Side chains at the interface of a minibinder and an ADP-ribose pyrophosphatase

Let's begin with the surface that the binder covers. Our target is an ADP-ribose pyrophosphatase from Euryarchaeota, and the patch consists of a helix, the exposed edge of a neighbouring strand, and the loops around them. It is rich in acidic side chains, with a few rings and small nonpolar groups among them. Against it sits a minibinder of 79 residues.

Here is the target: MEICSAGRLTVEKTEITLPDGKKKERVVVHPGGAVAILPVEGDDCYLIRQYRFAIDDYILEAPAGTIDEGEEPHETAYRELIEETGMRAETFVPKGWIYSSPGYTDERIWLYLARGLSPCSDYCMDDDEVIEVVRVPVADLAAMIADERIVDAKTICLICRCLQ

And here is the starting binder: MRALVDAVQRFLDRELIGITEADHERVIRSVERRFGDQAPLGVRFYRAARGRPYAYVSLLAPDGRIWDVRGLVRYRRRR

A model of the two together, with the target as the first chain:
Amino acid sequence: MEICSAGRLTVEKTEITLPDGKKKERVVVHPGGAVAILPVEGDDCYLIRQYRFAIDDYILEAPAGTIDEGEEPHETAYRELIEETGMRAETFVPKGWIYSSPGYTDERIWLYLARGLSPCSDYCMDDDEVIEVVRVPVADLAAMIADERIVDAKTICLICRCLQ
Amino acid sequence: MRALVDAVQRFLDRELIGITEADHERVIRSVERRFGDQAPLGVRFYRAARGRPYAYVSLLAPDGRIWDVRGLVRYRRRR
């Protein structure tokens, strides 16, 4: 088993036996768990425009982040919402979890609907932050998914789970 | 839940002034002791890169909703 590590991310190479009995070498990335949060206030939600190195572009996403050692997913959701938007929420409703891309990673993403938003007056976002908070009418989300203004899988799943 | 959230908030606002990092565990136990019978709860301290350090208390409502309380920490100044 060959392992490469960088921060939270480990890469494992292993031999697996498929359901039909064939053996195959597989690479698995272990990034740890993550959360994604749909913050909703009235008829609006709040997404972020985030630079993603892997695609060298900004995309529109729900606030999201990795679970720190010893954190429960709901604790991560509270912290990451503040860190990425400067807002706190009074309540979080758990909306289950998803695999992000099980073809190569075991990453799970826990999903939350957050309500009762208010600014964290003591939080000061760095001027160097590359995250922009974008207010989006909830009524626009279906069209934005359909015309590919929203292409992030976890964000689409989150919208589906939170806004039924 | 609102009354409980408010009670936890008042407790944190009072108890987080003039502490040190050594006091974090004591505060956690105090929250658990005072409020733990009223709802399942969790307590954690965070050091934010931006903003003040804070204590986070999560309270699980019977309907599955998680209510959140944040108390800002004011550490004790040396003499």

Every structure and outcome you will meet is a computed prediction, untested by experiment.

In the starting model, the binder's first two strands lie against the target helix that carries His74, Glu75, Tyr78 and Arg79. Its third strand makes backbone hydrogen bonds with the target's Glu90 and Phe92. We compare each mutant with the best design so far, which I call the reference, beginning with the starting binder.

1. We start with Y56L. The binder's Tyr56, on the second strand, rests against His74, Glu75 and Tyr78 of the target helix. The predicted affinity conferred by Y56L trails that of the reference by a wide margin. The mutant has no reliable bound arrangement, so we have no new contacts to inspect. Leucine is smaller than tyrosine, and in these surroundings it may leave too much of the helix uncovered.

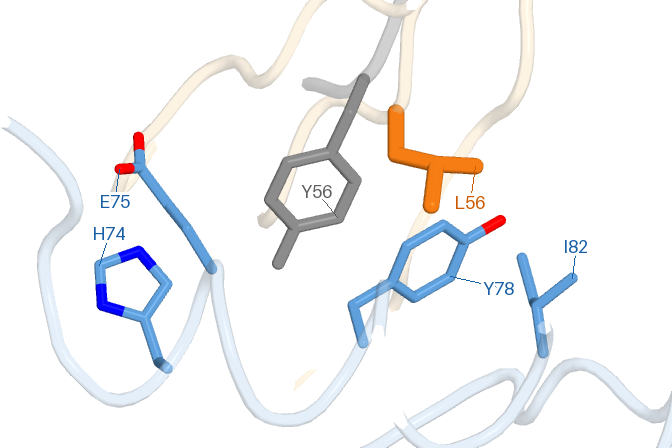
Y56L is laid onto the earlier design's pose, with the old side chain in gray, the new one in orange, and the target's His74, Glu75, Tyr78 and Ile82 in blue. Dashes in these pictures mark polar contacts in a single prediction; the text follows the consensus of the predictions, so the two can differ.

2. R2Q takes us to the binder's first helix, where Arg2 forms a salt bridge with the target's Glu90. The R2Q variant is predicted to engage the target far less strongly than the reference does. Its placement becomes uncertain. Glutamine is polar but uncharged, so a reasonable inference is that this version of the interface leans on the charge pair.

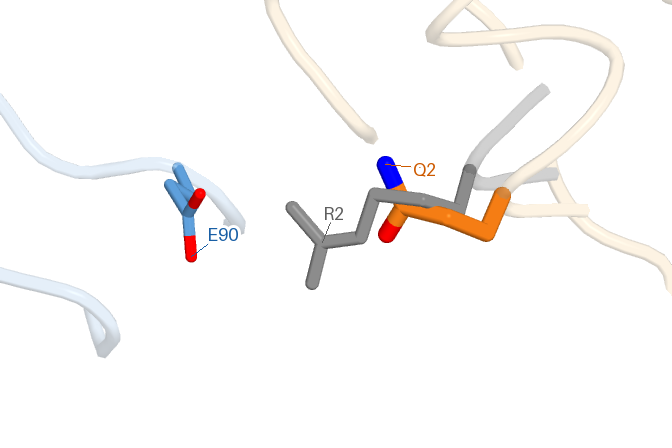
R2Q is shown beside the target's Glu90.

3. Now consider Y46R, on the first strand. The binder's Tyr46 lies against the target's Glu71 and Arg79, and hydrogen bonds to Glu71 and the backbone of Glu75. After Y46R, the binder is expected to show a large loss in affinity relative to the reference. No dependable complex emerges. Arginine might seem suited to an acidic surface, but it removes a ring and probably brings positive charge close to the target's Arg79.

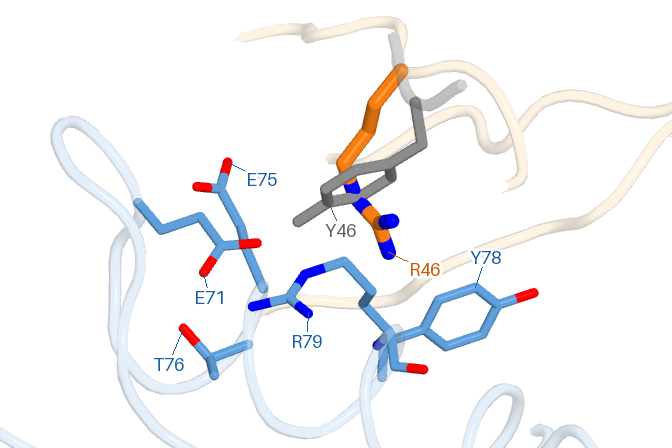
Y46R is overlaid on the earlier pose, among target residues Glu71, Glu75, Thr76, Tyr78 and Arg79.

4. Y56F removes just the hydroxyl from the binder tyrosine that touches the target's His74, Glu75 and Tyr78. Here's what Y56F does to this binder: it lowers predicted affinity. Phenylalanine still meets Glu75 and Tyr78 but no longer reaches His74. The penalty is milder than with leucine, which suggests that both ring and hydroxyl contribute in this setting.

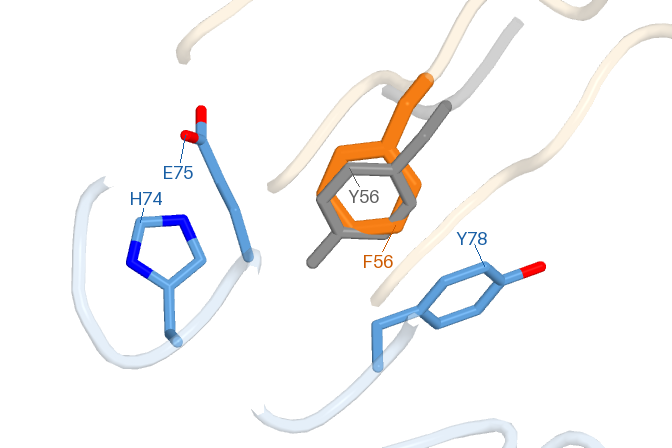
Y56F appears with the target's His74, Glu75 and Tyr78.

5. R65V is on the third strand, where the binder's Arg65 touches the target's Thr91. The R65V variant is predicted to bind the target better. Valine keeps that contact and adds the target's Val93. Its branched side chain favors strand conformations and suits a small nonpolar neighbour, and either property could help here. We carry R65V forward in the new reference.

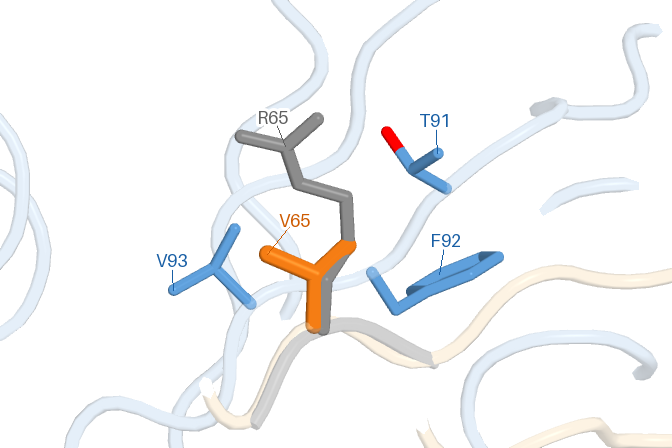
R65V is drawn alongside target residues Thr91, Phe92 and Val93.

6. This mutant combines R44H, I66V and W67Y. The binder's Arg44, on the first strand, forms a salt bridge with the target's Glu75, touches Glu71 and hydrogen bonds to the Gly70 backbone. On the binder's third strand, Ile66 contacts the target's His74, Phe92 and Pro94, while Trp67 covers the target's Glu90 and Thr91. With all three substitutions in place, modelled binding falls steeply. The binder finds no convincing position. Each new side chain is smaller, but this mutant alone cannot apportion the blame.

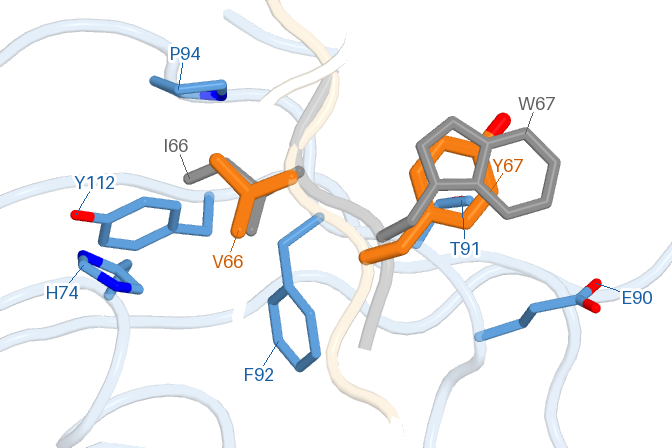
I66V and W67Y are superimposed on the earlier pose, with the target's His74, Glu90, Thr91, Phe92, Pro94 and Tyr112.

7. We return to Y56L, now in a binder carrying Val65. The tyrosine being replaced still lies across the target's His74, Glu75 and Tyr78. The computed affinity conferred by Y56L falls far short of the reference's. Again the bound geometry is unresolved, so the extra contact along the strand apparently cannot make up for a smaller side chain over the helix.

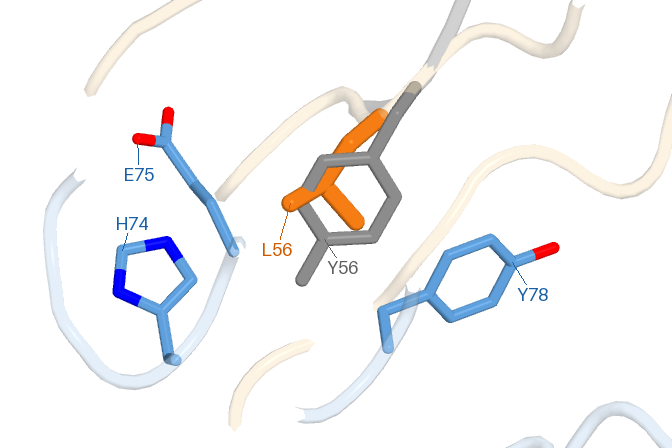
Y56L is seen against His74, Glu75 and Tyr78 of the target.

8. Next is I66V by itself. The binder's Ile66 pairs its backbone with the target's Phe92, and nestles among that residue, His74 and Pro94. In the prediction, the I66V variant engages the target much less strongly than the reference does. There is no trustworthy pose to read. Valine is only one carbon smaller and has the same backbone groups, so I infer that this spot needs close filling.

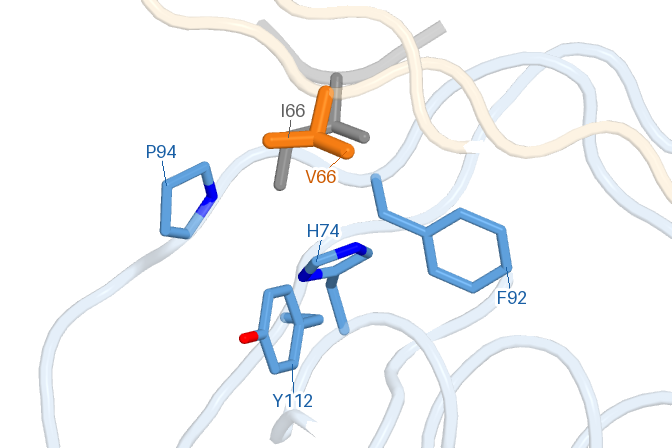
I66V is shown with target residues His74, Phe92, Pro94 and Tyr112.

9. Y46F takes the hydroxyl off the binder's Tyr46, which hydrogen bonds to the target's Glu71 and Glu75 and leans on Glu71 and Arg79. After Y46F, the binder is expected to show about the same affinity as the reference. The hydrogen bonds disappear, as does the contact between the binder's Arg44 and the target's Glu71, but the ring sits against the target's Glu75 and Arg79. Ring packing therefore seems to matter more than the hydroxyl. The reference keeps its tyrosine.

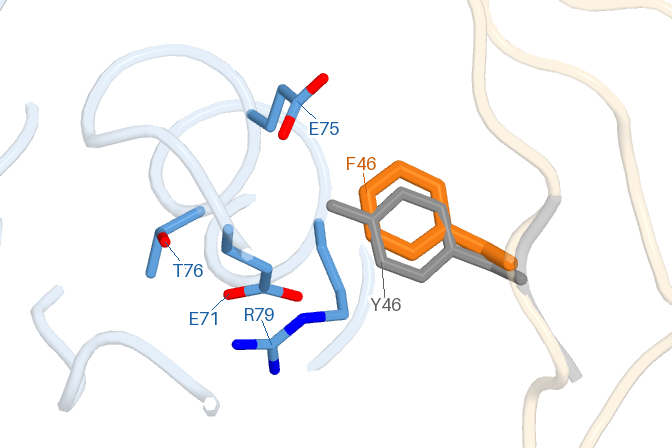
Y46F appears among the target's Glu71, Glu75, Thr76 and Arg79.

10. S58V changes the binder's Ser58, a second-strand residue that hydrogen bonds to the target's His74. Here's what S58V does in the model: it sharply lowers affinity. The binder can no longer be placed with confidence. Valine's side chain cannot make that hydrogen bond, and its added bulk may also crowd the histidine.

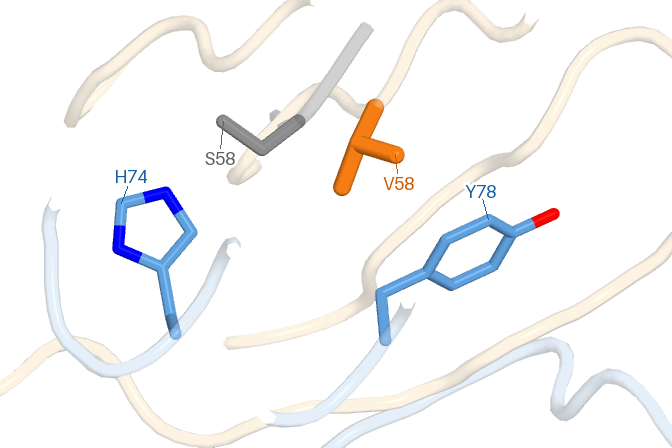
S58V is laid over the earlier pose, next to the target's His74 and Tyr78.

11. Now take W67Y alone. The binder's Trp67 spreads over Glu90 and Thr91 on the target's strand. The W67Y variant is predicted to bind the target far worse, and it settles into no clear complex. Tyrosine offers less surface than tryptophan, and this reference may depend on the broader ring to support the strand pairing.

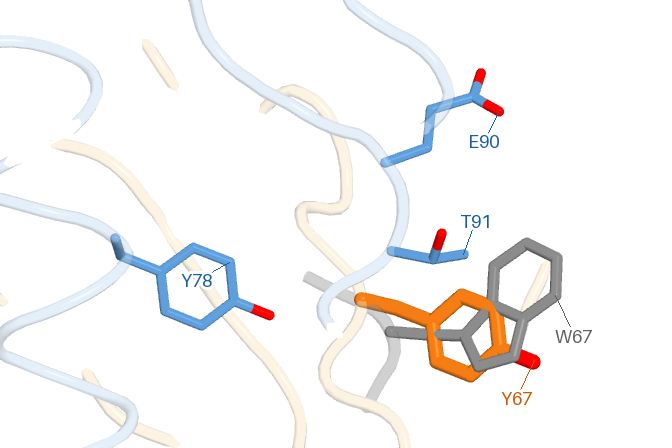
W67Y is drawn with Tyr78, Glu90 and Thr91 of the target.

12. I66S puts a small polar residue where the binder's isoleucine meets the target's His74, Phe92 and Pro94. With I66S in place, predicted binding drops a long way. We get no credible structure of the pair. Together with the valine result, this points to a need for enough nonpolar bulk at binder position 66.

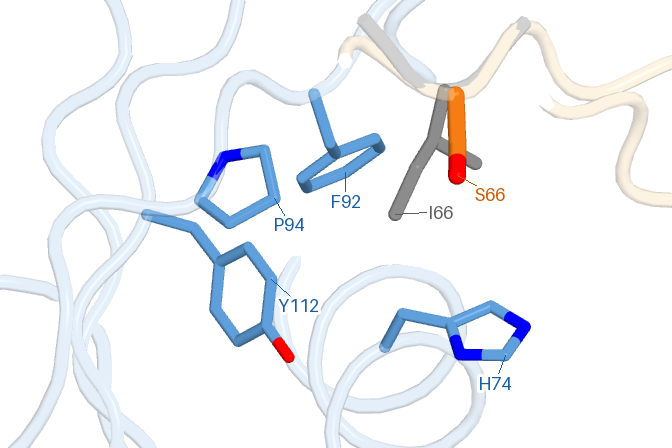
I66S is placed on the earlier pose, with the target's His74, Phe92, Pro94 and Tyr112.

13. We revisit Y56F, this time with Val65 in the binder and Tyr56 still contacting the target's His74, Glu75 and Tyr78. The modelled affinity conferred by Y56F trails that of the reference. As before, the ring keeps Glu75 and Tyr78 and loses His74, which strengthens the suspicion that contact with this histidine matters.

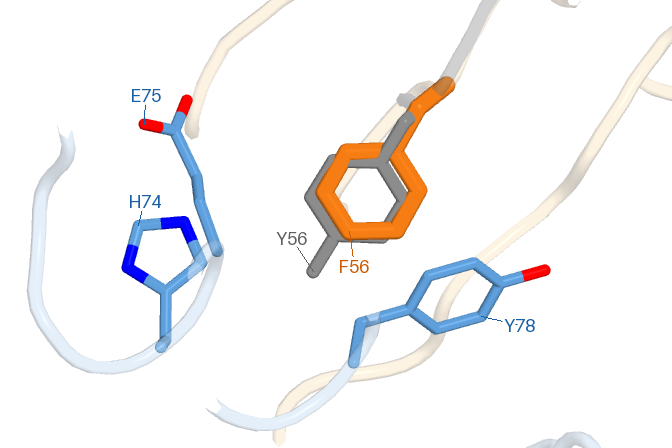
Y56F is pictured beside target residues His74, Glu75 and Tyr78.

14. Y46K puts a flexible, positive side chain in place of the binder ring that rests on the target's Glu71 and Arg79. The Y46K variant is computed to engage the target less strongly than the reference does. Lysine forms a salt bridge with Glu71 but gives up the tyrosine's other contacts. The binder's Arg44 also stops packing against the target's Glu71, and its Tyr54 leaves the target's Tyr78. A charge pair appears to be poor compensation for the ring.

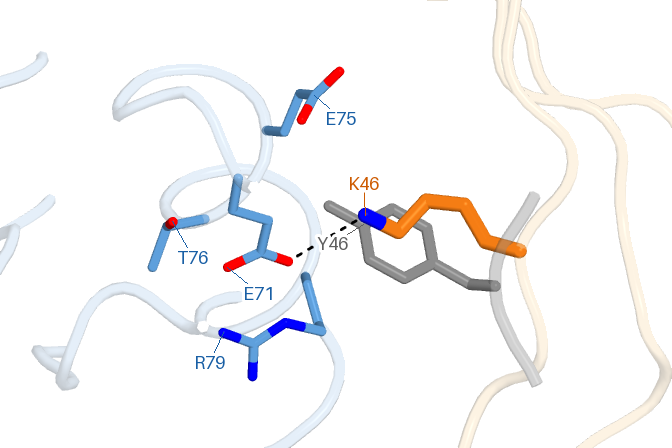
Y46K is shown among Glu71, Glu75, Thr76 and Arg79 of the target.

15. L60F lies on the second strand, where the binder's Leu60 makes no consistent contact with the target. After L60F, the binder is expected to show a gain in affinity over the reference. Phenylalanine reaches the target's His74, although the binder's Val65 slips away from the target's Val93 in this model. The new contact between rings plausibly outweighs that loss. L60F joins R65V in the reference.

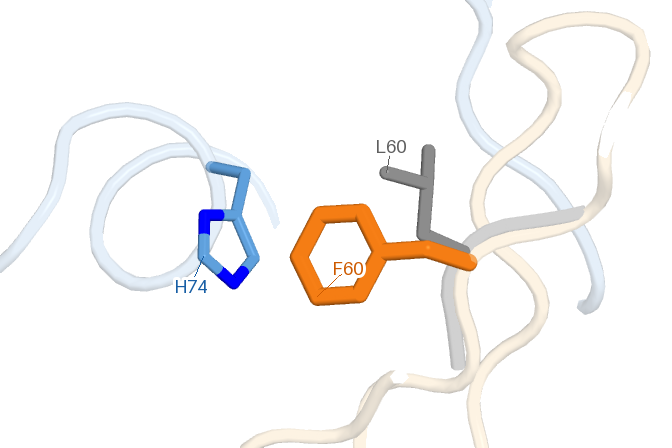
L60F appears next to the target's His74.

16. Here R2Y, Y56L and D68M come together. The binder's Arg2 pairs with the target's Glu90, and its Tyr56 covers the target's His74, Glu75 and Tyr78. Its Asp68, on the third strand, touches the target's Tyr78 and Phe92 and makes a backbone hydrogen bond with Glu90. Here's what the three do to this binder: they raise predicted affinity greatly, and all enter the reference. The binder's Tyr2 only grazes the target's Glu90, and its Leu56 holds the target's Glu75 and Tyr78 without reaching His74. Its Met68 keeps the aspartate's contacts and adds that histidine, against which the binder's Ser58 now packs too. Meanwhile, the binder's Ile66 loses its packing with the target's Phe92. Methionine plausibly suits these aromatic neighbours better than a charged aspartate, and may supply the coverage that leucine lacks. That could explain why Y56L and the loss of the salt bridge, both costly earlier, are now accommodated, but no mutant isolates D68M or R2Y, so the credit stays with the combination.

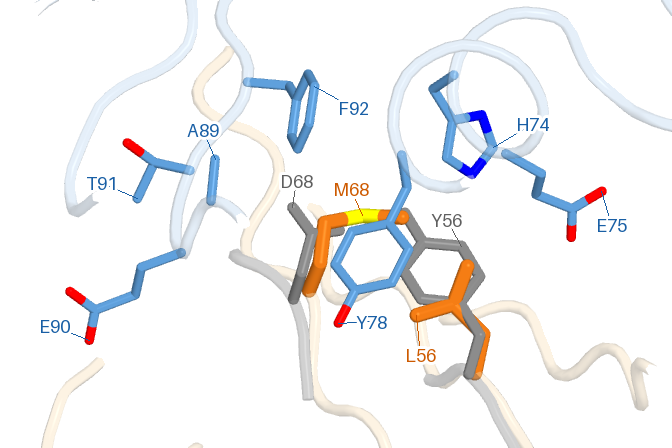
D68M and Y56L are drawn with the target's His74, Glu75, Tyr78, Ala89, Glu90, Thr91 and Phe92.

17. We look at W67Y on this new background, where the binder's Trp67 still lies over the target's Glu90 and Thr91. The W67Y variant is predicted to bind the target about as well as the reference. Tyrosine retains Thr91 and lets go of Glu90. Those contacts do not explain why a once damaging substitution is now tolerated, though firmer packing elsewhere may be responsible. The reference keeps tryptophan.

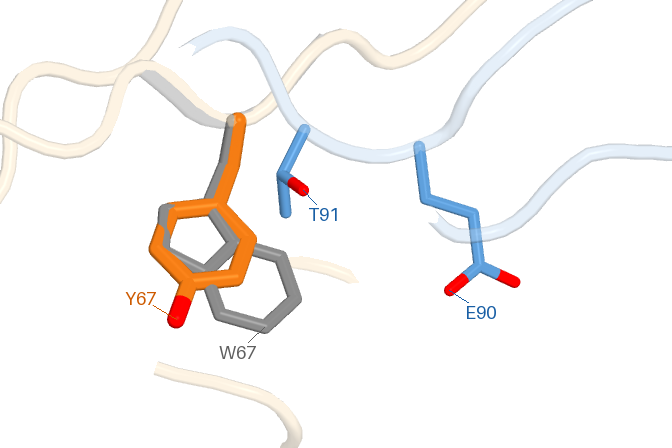
W67Y is shown beside target residues Glu90 and Thr91.

The best design overall is mutant 16, which carries R2Y, Y56L, L60F, R65V and D68M and is predicted to bind far better than the starting binder.

Here is its sequence: MYALVDAVQRFLDRELIGITEADHERVIRSVERRFGDQAPLGVRFYRAARGRPYALVSLFAPDGVIWMVRGLVRYRRRR

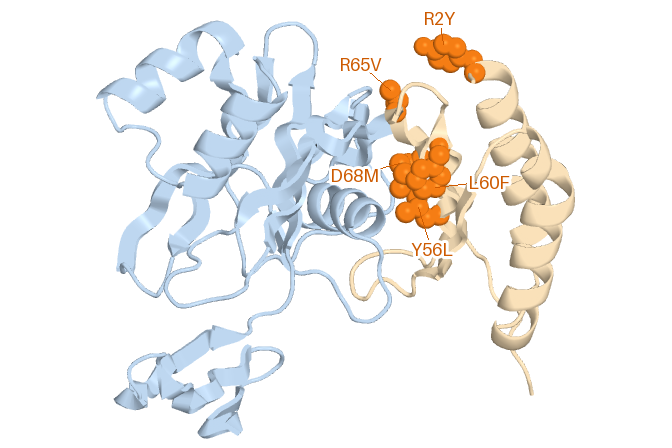
The whole final complex is shown with the target in pale blue, the binder in pale orange, and the side chains that differ from the start as orange spheres.

So what does this target want from a binder? Along its exposed strand, the predictions favor backbone pairing supported by nonpolar side chains: valine at binder position 65 and isoleucine at 66, where both smaller replacements do badly. Tryptophan is the safer choice at 67, since tyrosine matches it only in the best design.

Over the helix, the predictions favor surrounding the target's His74 and covering its Tyr78. On the binder, that means a small hydrogen-bonding serine at 58, phenylalanine at 60, and methionine at 68 taken together with Leu56 and Tyr2. Outside that combination, they favor keeping tyrosine at 56 and arginine at 2. Binder position 46 does best with an aromatic ring, with or without a hydroxyl. Around this core, the binder's Arg44, Arg50 and Arg70 form modelled salt bridges with the target's Glu75, Glu129 and Asp122, respectively, though none is tested alone.

The predictions argue against trading the ring at 46 for a positive charge just because the surface is acidic, against valine at 58, and against shrinking a packed side chain when nothing else fills the space.